# Fitting a minibinder to the strands of a pectate lyase

A phenylalanine sits on a strand of this pectate lyase from Pleosporineae, offering a binder an aromatic ring to lean against. Around it lie polar side chains, a pair of aspartates and several loops.

The target sequence: MKASIIASTLALASSALAYPGAAPPTPLFTIQLANDISGANAIRSVPANGIANTFINVFANTVLVKGGVIMATSLQNVAPGGTNINCVVNKADGTFVGNVNNQKTFLDLDGIEGRAVEVDASAFTIKCNPQ

The starting minibinder, 72 residues long: QLSLEEFIEFFKEAIKISKNEEQKEFIIFMAERFLKTGNVKDLKKHLIHLKIRFGKENKELKKFFEDFLKKI

Computed backbone of the complex, before any changes:
């Protein structure tokens, strides 16, 4: 019984405390970015906090990044359900690319129906909000 | 207008003619999305992308997807 008392006193420091009236945690939106030409893909989560994040930052350190560039064909909501979240994808210049949510789960990044064409999505942004 | 049974039979056959686990996993993933949402427009886009992704290595799957795309 000699070591168990010391270990118990050190374990208490990691407890999270919540006060009444604390803001609820920001929900996460989980997405797959894919390049259906190269075969690369990656899955990441973004917070539904209304802040725009670039694809190069969201998908940093994934197989999608080649020479500092992300070439992609599609973006998907991989976990539809739960909190209604809508995510807007824009080009760097603010041009609307499309959206994904619980009901619209697949976004073709070139915007042309009937095609799967690579685009440089490095500077595309995703911005997610609860509905 | 295809019935739910016709969609399920399509996914089952697509899985049967897949050549490896990656193809099966992507098809199952696509099927789950469609069955949860009922969104035929998204299914059509997803099929086009998987046709491009796997069509060179699996010509039977490519043709099967092309034929189904004509029905939806």
């Amino acid at each position: 019984m000699k070591a168990s008392i010391i270990a118990s006193t050190l374990a208490l420091a990691s407890s999270a405390l919540a006060y009444p009236g604390a803001a609820p945690p920001t929900p996460l939106f989980t997405i797959q970015l894919a390049n259906d030409i190269s075969g690369a893909n990656a899955i990441r989560s973004v917070p539904a906090n209304g802040i725009a994040n670039t694809f190069i930052n969201v998908f940093a350190n994934t197989v999608l990044v080649k020479g500092g560039v992300i070439m992609a064909t599609s973006l998907q909501n991989v976990a539809p359900g739960g909190t209604n979240i809508n995510c807007v994808v824009n080009k760097a210049d603010g041009t609307f690319v499309g959206n994904v949510n619980n009901q619209k789960t697949f976004l073709d990044l070139d915007g042309i129906e009937g095609r799967a064409v690579e685009v440089d999505a490095s500077a595309f942004t995703i911005k997610c909000n609860p509905q | 207008q295809l019935s739910l049974e016709e969609f399920i039979e399509f996914f089952k056959e697509a899985i049967k003619i897949s050549k490896n686990e990656e193809q099966k996993e992507f098809i199952i993933f696509m099927a789950e999305r469609f069955l949860k949402t009922g969104n035929v427009k998204d299914l059509k886009k997803h099929l086009i992308h998987l046709k491009i992704r796997f069509g060179k290595e699996n010509k039977e799957l490519k043709k099967f997807f092309e034929d189904f795309l004509k029905k939806i």

Every structure and outcome here comes from computer prediction, and none has been measured in a lab.

The binder's second helix lies along the target's Val78 and Pro80, while its third crosses that phenylalanine, Phe106, and reaches Asp36. Each candidate makes one or more swaps in the working design, the best binder so far, and is compared with it.

## The edges of the site

We begin with leucine in place of the binder's Thr37, which only grazes the target's Asn102, Gln103 and Thr105. For this swap, predicted binding is much lower. The candidate has no reliable placement on the target, perhaps because a larger, greasier side chain suits this polar edge poorly.

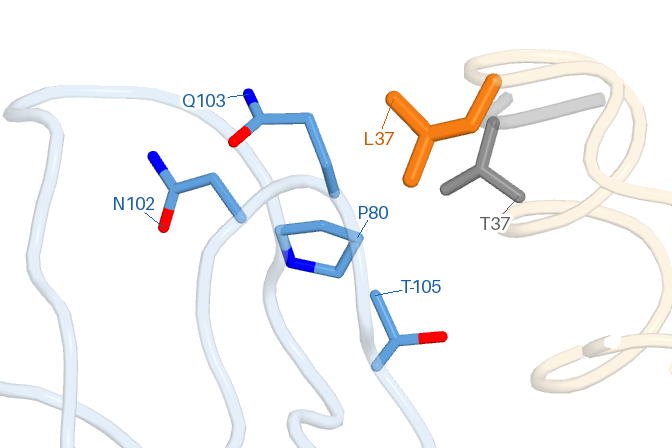
Leucine in place of Thr37 near the target's Asn102, Gln103 and Thr105, with the old side chain gray, the new one orange and target residues blue. These views use one predicted model apiece and draw its polar contacts as dashes; a bond that most other predictions lack is treated as absent in the text.

Next come alanine in place of Lys36, leucine in place of Ile48, proline in place of Leu50 and tyrosine in place of Ile52. On the target, the lysine hydrogen-bonds to Pro80's backbone, the isoleucines cover Gly114 through Ala116, and the leucine brushes Asp36. Here the swaps sharply lower predicted binding, leaving no dependable pose. Proline disrupts helices and is a natural suspect, though it is not tested alone.

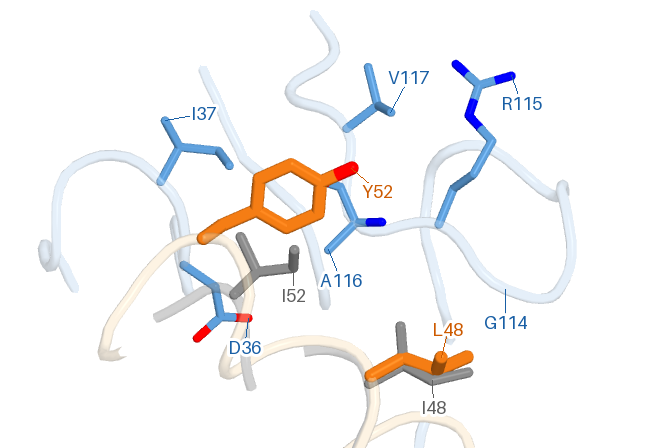
The swaps at 48 and 52, laid onto the earlier pose beside the target's Ile37, Gly114, Arg115 and Ala116.

Another candidate has only alanine in place of Ile52, which rests on the target's Ala116. Once it is adopted, the binder is predicted to hold more tightly, and this becomes the working design. The alanine just skims the target's Asp36, Ile37 and Ala116, so the contacts do not explain the gain.

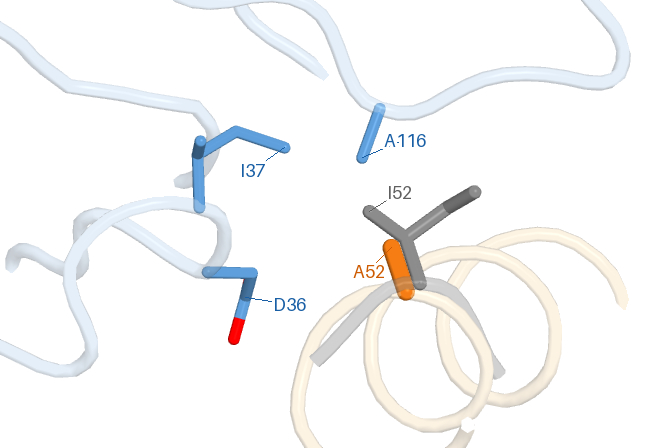
Alanine in place of Ile52, near the target's Asp36, Ile37 and Ala116.

## The third helix over Phe106

The binder's Lys45 lies on the target's Phe106, near the like charge of Lys104; Ile48 meets Gly114 and Arg115, and Ala52 makes only light contact. With valine in place of Lys45, alanine in place of Ile48 and leucine in place of Ala52, the modelled complex seems far more loosely bound. No convincing pose emerges. Shortening two packing side chains may cost more than removing a repulsive charge returns.

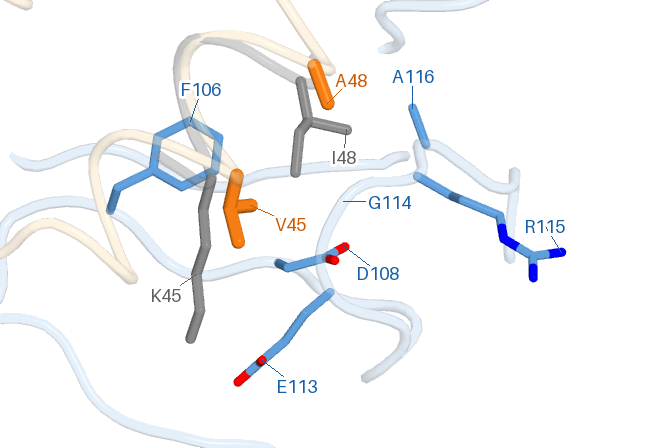
The swaps at 45 and 48, with the target's Phe106, Gly114 and Arg115.

Now take phenylalanine in place of Lys45 and tryptophan in place of both His46 and His49. All three old residues touch the target's Phe106, while His46 hydrogen-bonds to its Gln76 and His49 to its Asp36 and Asp108. The predicted effect is strongly unfavorable, with no trustworthy pose. Three big rings may crowd the surface and disturb those bonds.

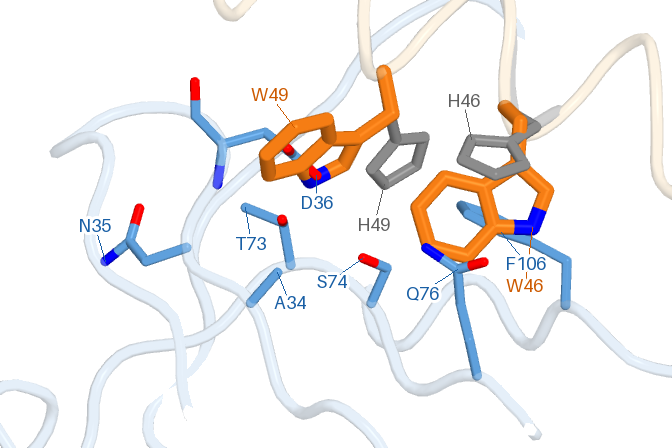
Tryptophans at 46 and 49, laid onto the earlier pose near the target's Asp36, Gln76 and Phe106.

## The polar contacts around Gln76 and Asn77

The binder's Arg33 bonds to the backbone of the target's Asn77, Thr37 leans on Gln103, and Arg53 forms a salt bridge with Asp36. Serine in place of Arg33, isoleucine in place of Thr37 and histidine in place of Arg53 together seem to hurt predicted binding badly. The candidate finds no clear position. Histidine is shorter than arginine and mostly uncharged, so a lost salt bridge is one possible cause.

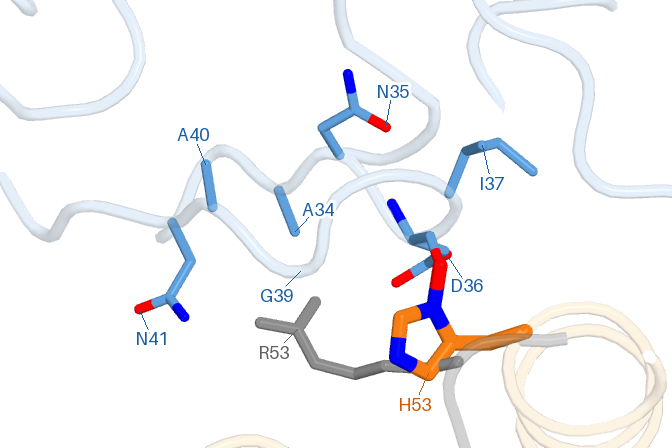
Histidine in place of Arg53, beside the target's Asp36 and Gly39.

The next candidate has valine in place of Phe26, glutamate in place of Arg33, histidine in place of Thr37 and arginine in place of His46. Phe26 grazes the target's Gln32 and Asn41, while the others meet Asn77, Gln103 and Gln76 respectively. For this set, computed binding is far lower. Glu33 and Arg46 both bond to the target's Thr105, but the pose shifts and the binder loses its backbone bonds to Asn77, Pro80 and Gln103. The new bonds apparently cannot make up for the old.

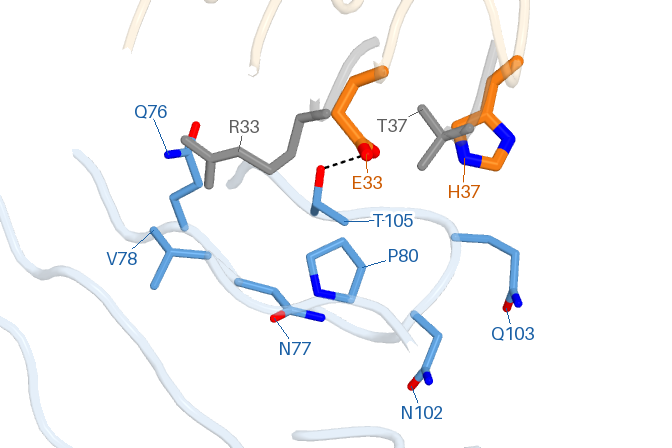
The swaps at 33 and 37, among the target's Asn77, Pro80, Gln103 and Thr105.

What about asparagine alone in place of His46, which bonds to the target's Gln76 and rests on Phe106? Here the swap keeps predicted binding about steady, and the working design is unchanged. Asn46 retains the Phe106 contact without the hydrogen bond, suggesting that bond matters little in this setting.

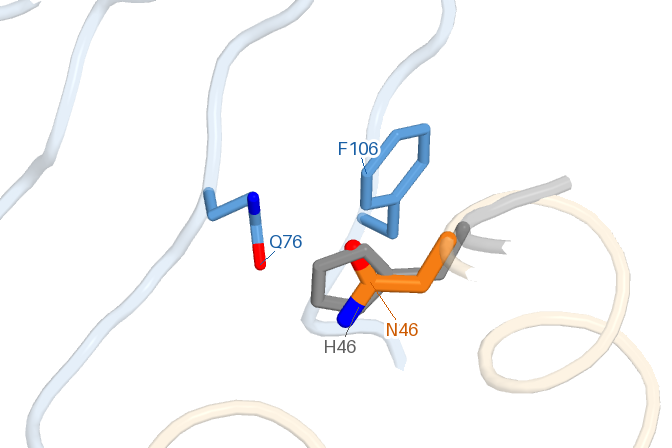
Asparagine in place of His46, with the target's Gln76 and Phe106.

Asparagine in place of His46 returns, joined by isoleucine in place of Phe29 and asparagine in place of Arg33. Both of those old residues touch the target's Val78, and the arginine also reaches Asn77 and Pro80. Once these swaps are adopted, the binder is expected to bind much more tightly, and all three are carried forward.

Ile29 still meets the target's Val78. Asn33 keeps the Asn77 backbone bond and nestles against Pro80 and Thr105, while Asn46 now bonds to Gln76. The binder's Phe26 also settles onto Gln32 and Asn41. Smaller side chains may let the helices seat better, though no single swap can claim the gain.

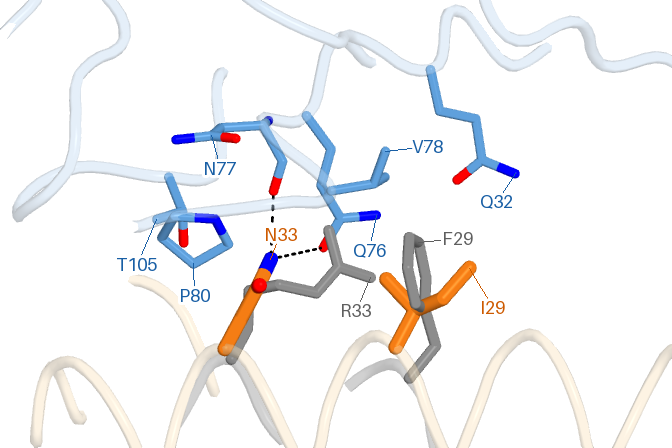
The swaps at 29 and 33, facing the target's Asn77, Val78, Pro80 and Thr105.

## The stretch from Gln103 to Phe106, and its flanks

The binder's Asp42 bonds to the backbone of the target's Thr105 and Phe106, Asn39 to that of Gln103, and Phe26 covers Gln32 and Asn41. With tyrosine in place of Phe26, glutamine in place of Asn39 and leucine in place of Asp42, the predicted complex seems much looser. Tyr26 gains hydrogen bonds to both its partners, but Gln39 and Leu42 lose the backbone bonds, which probably matter more.

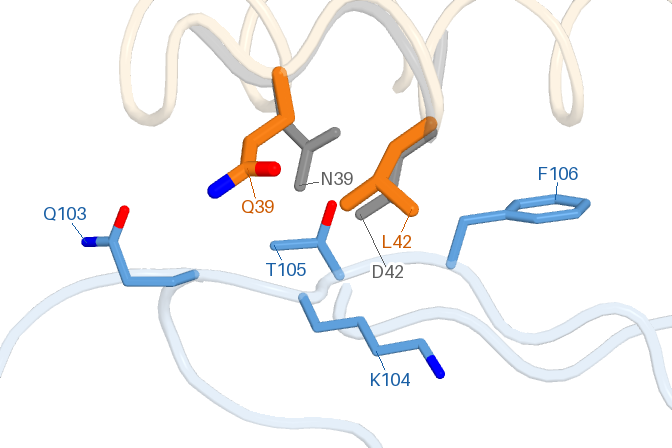
The swaps at 39 and 42, along the target's Gln103, Lys104, Thr105 and Phe106.

Tyrosine in place of Phe26 appears again, with lysine in place of Asn39, serine in place of Asn46 and glutamate in place of Ala52. The asparagines bond to the target's Gln103 and Gln76, and the alanine brushes Asp36 and Ala116. The computed effect is heavily unfavorable, and the pose is unresolved. Charge may contribute, since Lys39 would sit near the target's Lys104 and Glu52 near its Asp36.

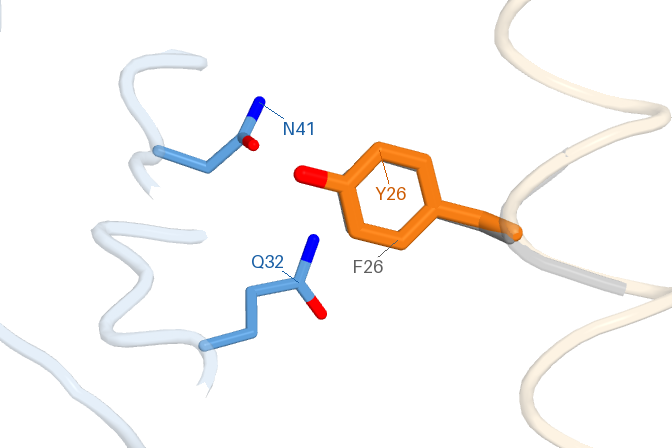
Tyrosine in place of Phe26, laid onto the earlier pose by the target's Gln32 and Asn41.

Then comes a lone swap, glutamine in place of Asp42, which rests on the target's Lys104 and Phe106 and bonds to the backbone there. The change seems to hurt predicted binding greatly. Gln42 keeps the packing and the Phe106 bond but loses the one to Thr105. A short, negatively charged side chain may be what best fits this backbone beside a positive lysine.

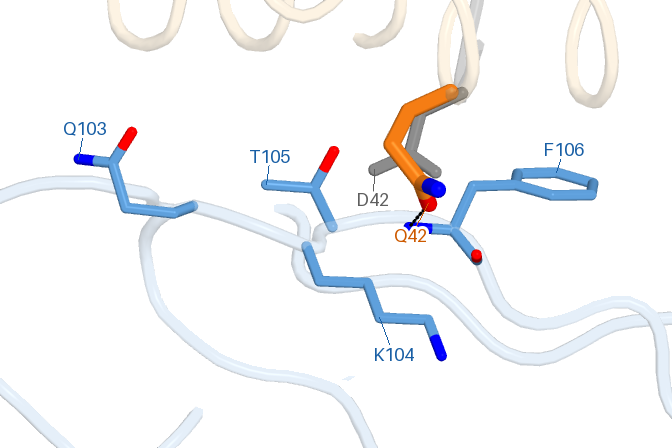
Glutamine in place of Asp42, beside the target's Lys104, Thr105 and Phe106.

A broader candidate carries glutamine in place of Phe26, valine in place of Ile27, glutamate in place of Lys41 and tyrosine in place of Ala52. Phe26 lies on the target's Gln32 and Asn41, Ala52 skims Asp36 and Ala116, and the other two make no lasting contact. For this combination, predicted binding is higher, and it becomes the working design.

Tyr52 spreads over the target's Ile37, Arg115 and Ala116, and Gln26 bonds to Gln32. The binder's Glu22 and Asn33 gain bonds to Asn41 and Thr105, although some backbone bonds from Asp42 and Arg53 disappear. Wider packing and new polar pairings plausibly share the credit. Tyr52 also featured in the proline candidate, a reminder that a group's result says little about each member.

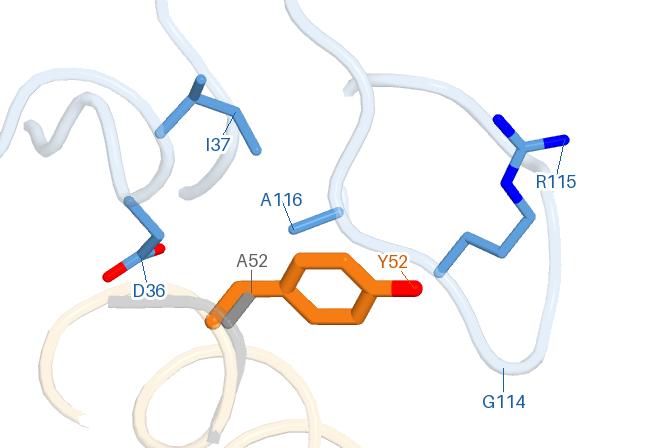
Tyrosine in place of Ala52, with the target's Ile37, Arg115 and Ala116.

Now methionine goes in place of Asp42, which still bonds to the backbone of the target's Thr105. Here the swap lowers modelled binding steeply. Met42 touches the target's Lys104 and Phe106 but offers neither the bond nor the charge, so packing alone appears insufficient.

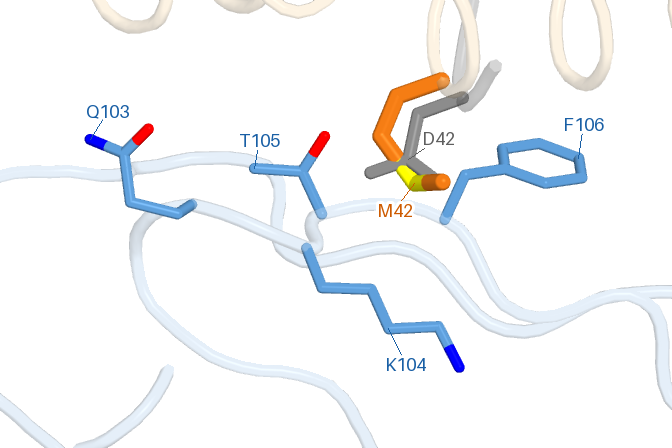
Methionine in place of Asp42, by the target's Lys104, Thr105 and Phe106.

## Across both helices

Consider threonine in place of Glu22, phenylalanine in place of Lys36, arginine in place of Lys45 and tryptophan in place of His49. On the target, Glu22 bonds to Asn41, Lys36 to Pro80's backbone and His49 to both aspartates, while Lys45 lies on Phe106. Once these are adopted, the binder is predicted to bind far more loosely. Trp49 keeps the Asp108 bond but loses Asp36's, the swaps at 22 and 36 forfeit their bonds, and Ile48 loses its packing. The bulky tryptophan may be lifting that end of the helix.

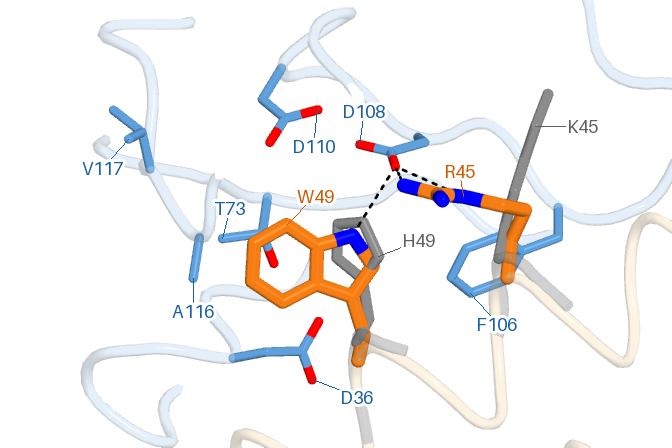
The swaps at 45 and 49, near the target's Asp36, Phe106 and Asp108.

Another candidate uses aspartate in place of Glu22, valine in place of Ile29 and glutamate in place of Asp42, residues that meet the target's Asn41, Val78 and Thr105 respectively. With these swaps, the computed complex seems much more loosely bound. Val29 keeps its contact and Glu42 adds hydrogen bonds, but Asp22 no longer reaches Asn41, and the binder's Gln26 and Asn39 lose their bonds to Gln32 and Gln103. Side-chain length may matter even when charge is preserved.

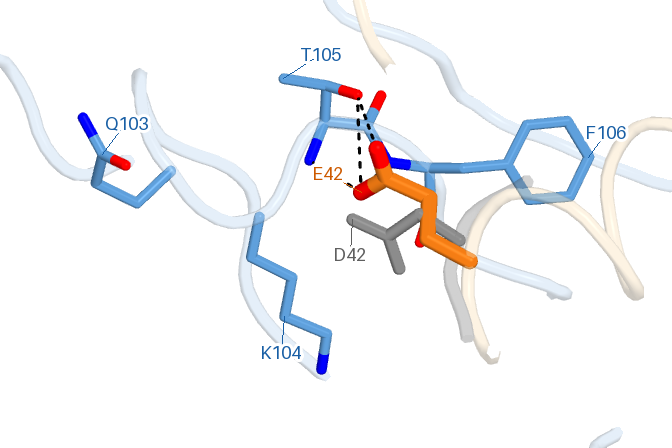
Glutamate in place of Asp42, along the target's Gln103, Lys104, Thr105 and Phe106.

## What this surface asks of a binder

The best design overall carries Gln26, Val27, Ile29, Asn33, Glu41, Asn46 and Tyr52. It is predicted to bind far better than the start, with a confidently modelled interface.

Its sequence: QLSLEEFIEFFKEAIKISKNEEQKEQVIIMAENFLKTGNVEDLKKNLIHLKYRFGKENKELKKFFEDFLKKI

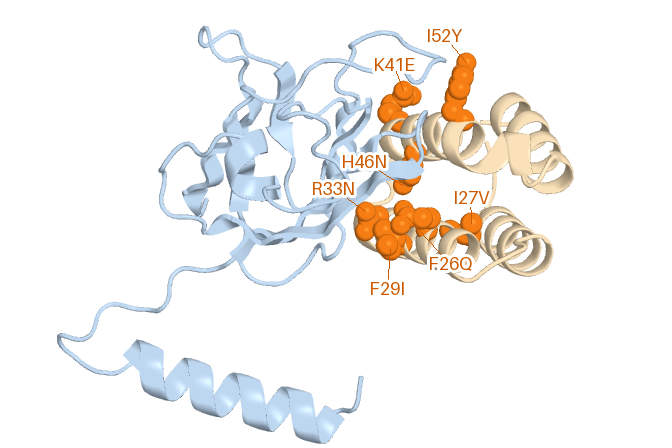
The whole final complex, with the target pale blue, the binder pale orange and side chains that differ from the start as orange spheres.

The predictions most clearly favor aspartate at binder position 42, against the target's Thr105 backbone and beside Lys104. Both lone replacements there fare much worse. With less direct evidence, they favor keeping His49 between the target's Asp36 and Asp108, Arg53 paired with Asp36, and the backbone bonds from Lys36 to Pro80 and Asn39 to Gln103.

Compact residues suit the middle of the modelled interface: isoleucine at 29 on the target's Val78, asparagine at 33 by Asn77, threonine at 37 by Gln103, and asparagine at 46, joining Lys45 on Phe106. At the ends, the favored design has polar Glu22 and Gln26 facing the target's Asn41 and Gln32, with Ile48 and Tyr52 covering the loop around Arg115.

The predictions discourage enlarging position 37 or removing the aspartate at 42 and, more tentatively, crowding Phe106 with big rings, putting proline in the third helix, or giving up bonds to the target's backbone for new ones to its side chains.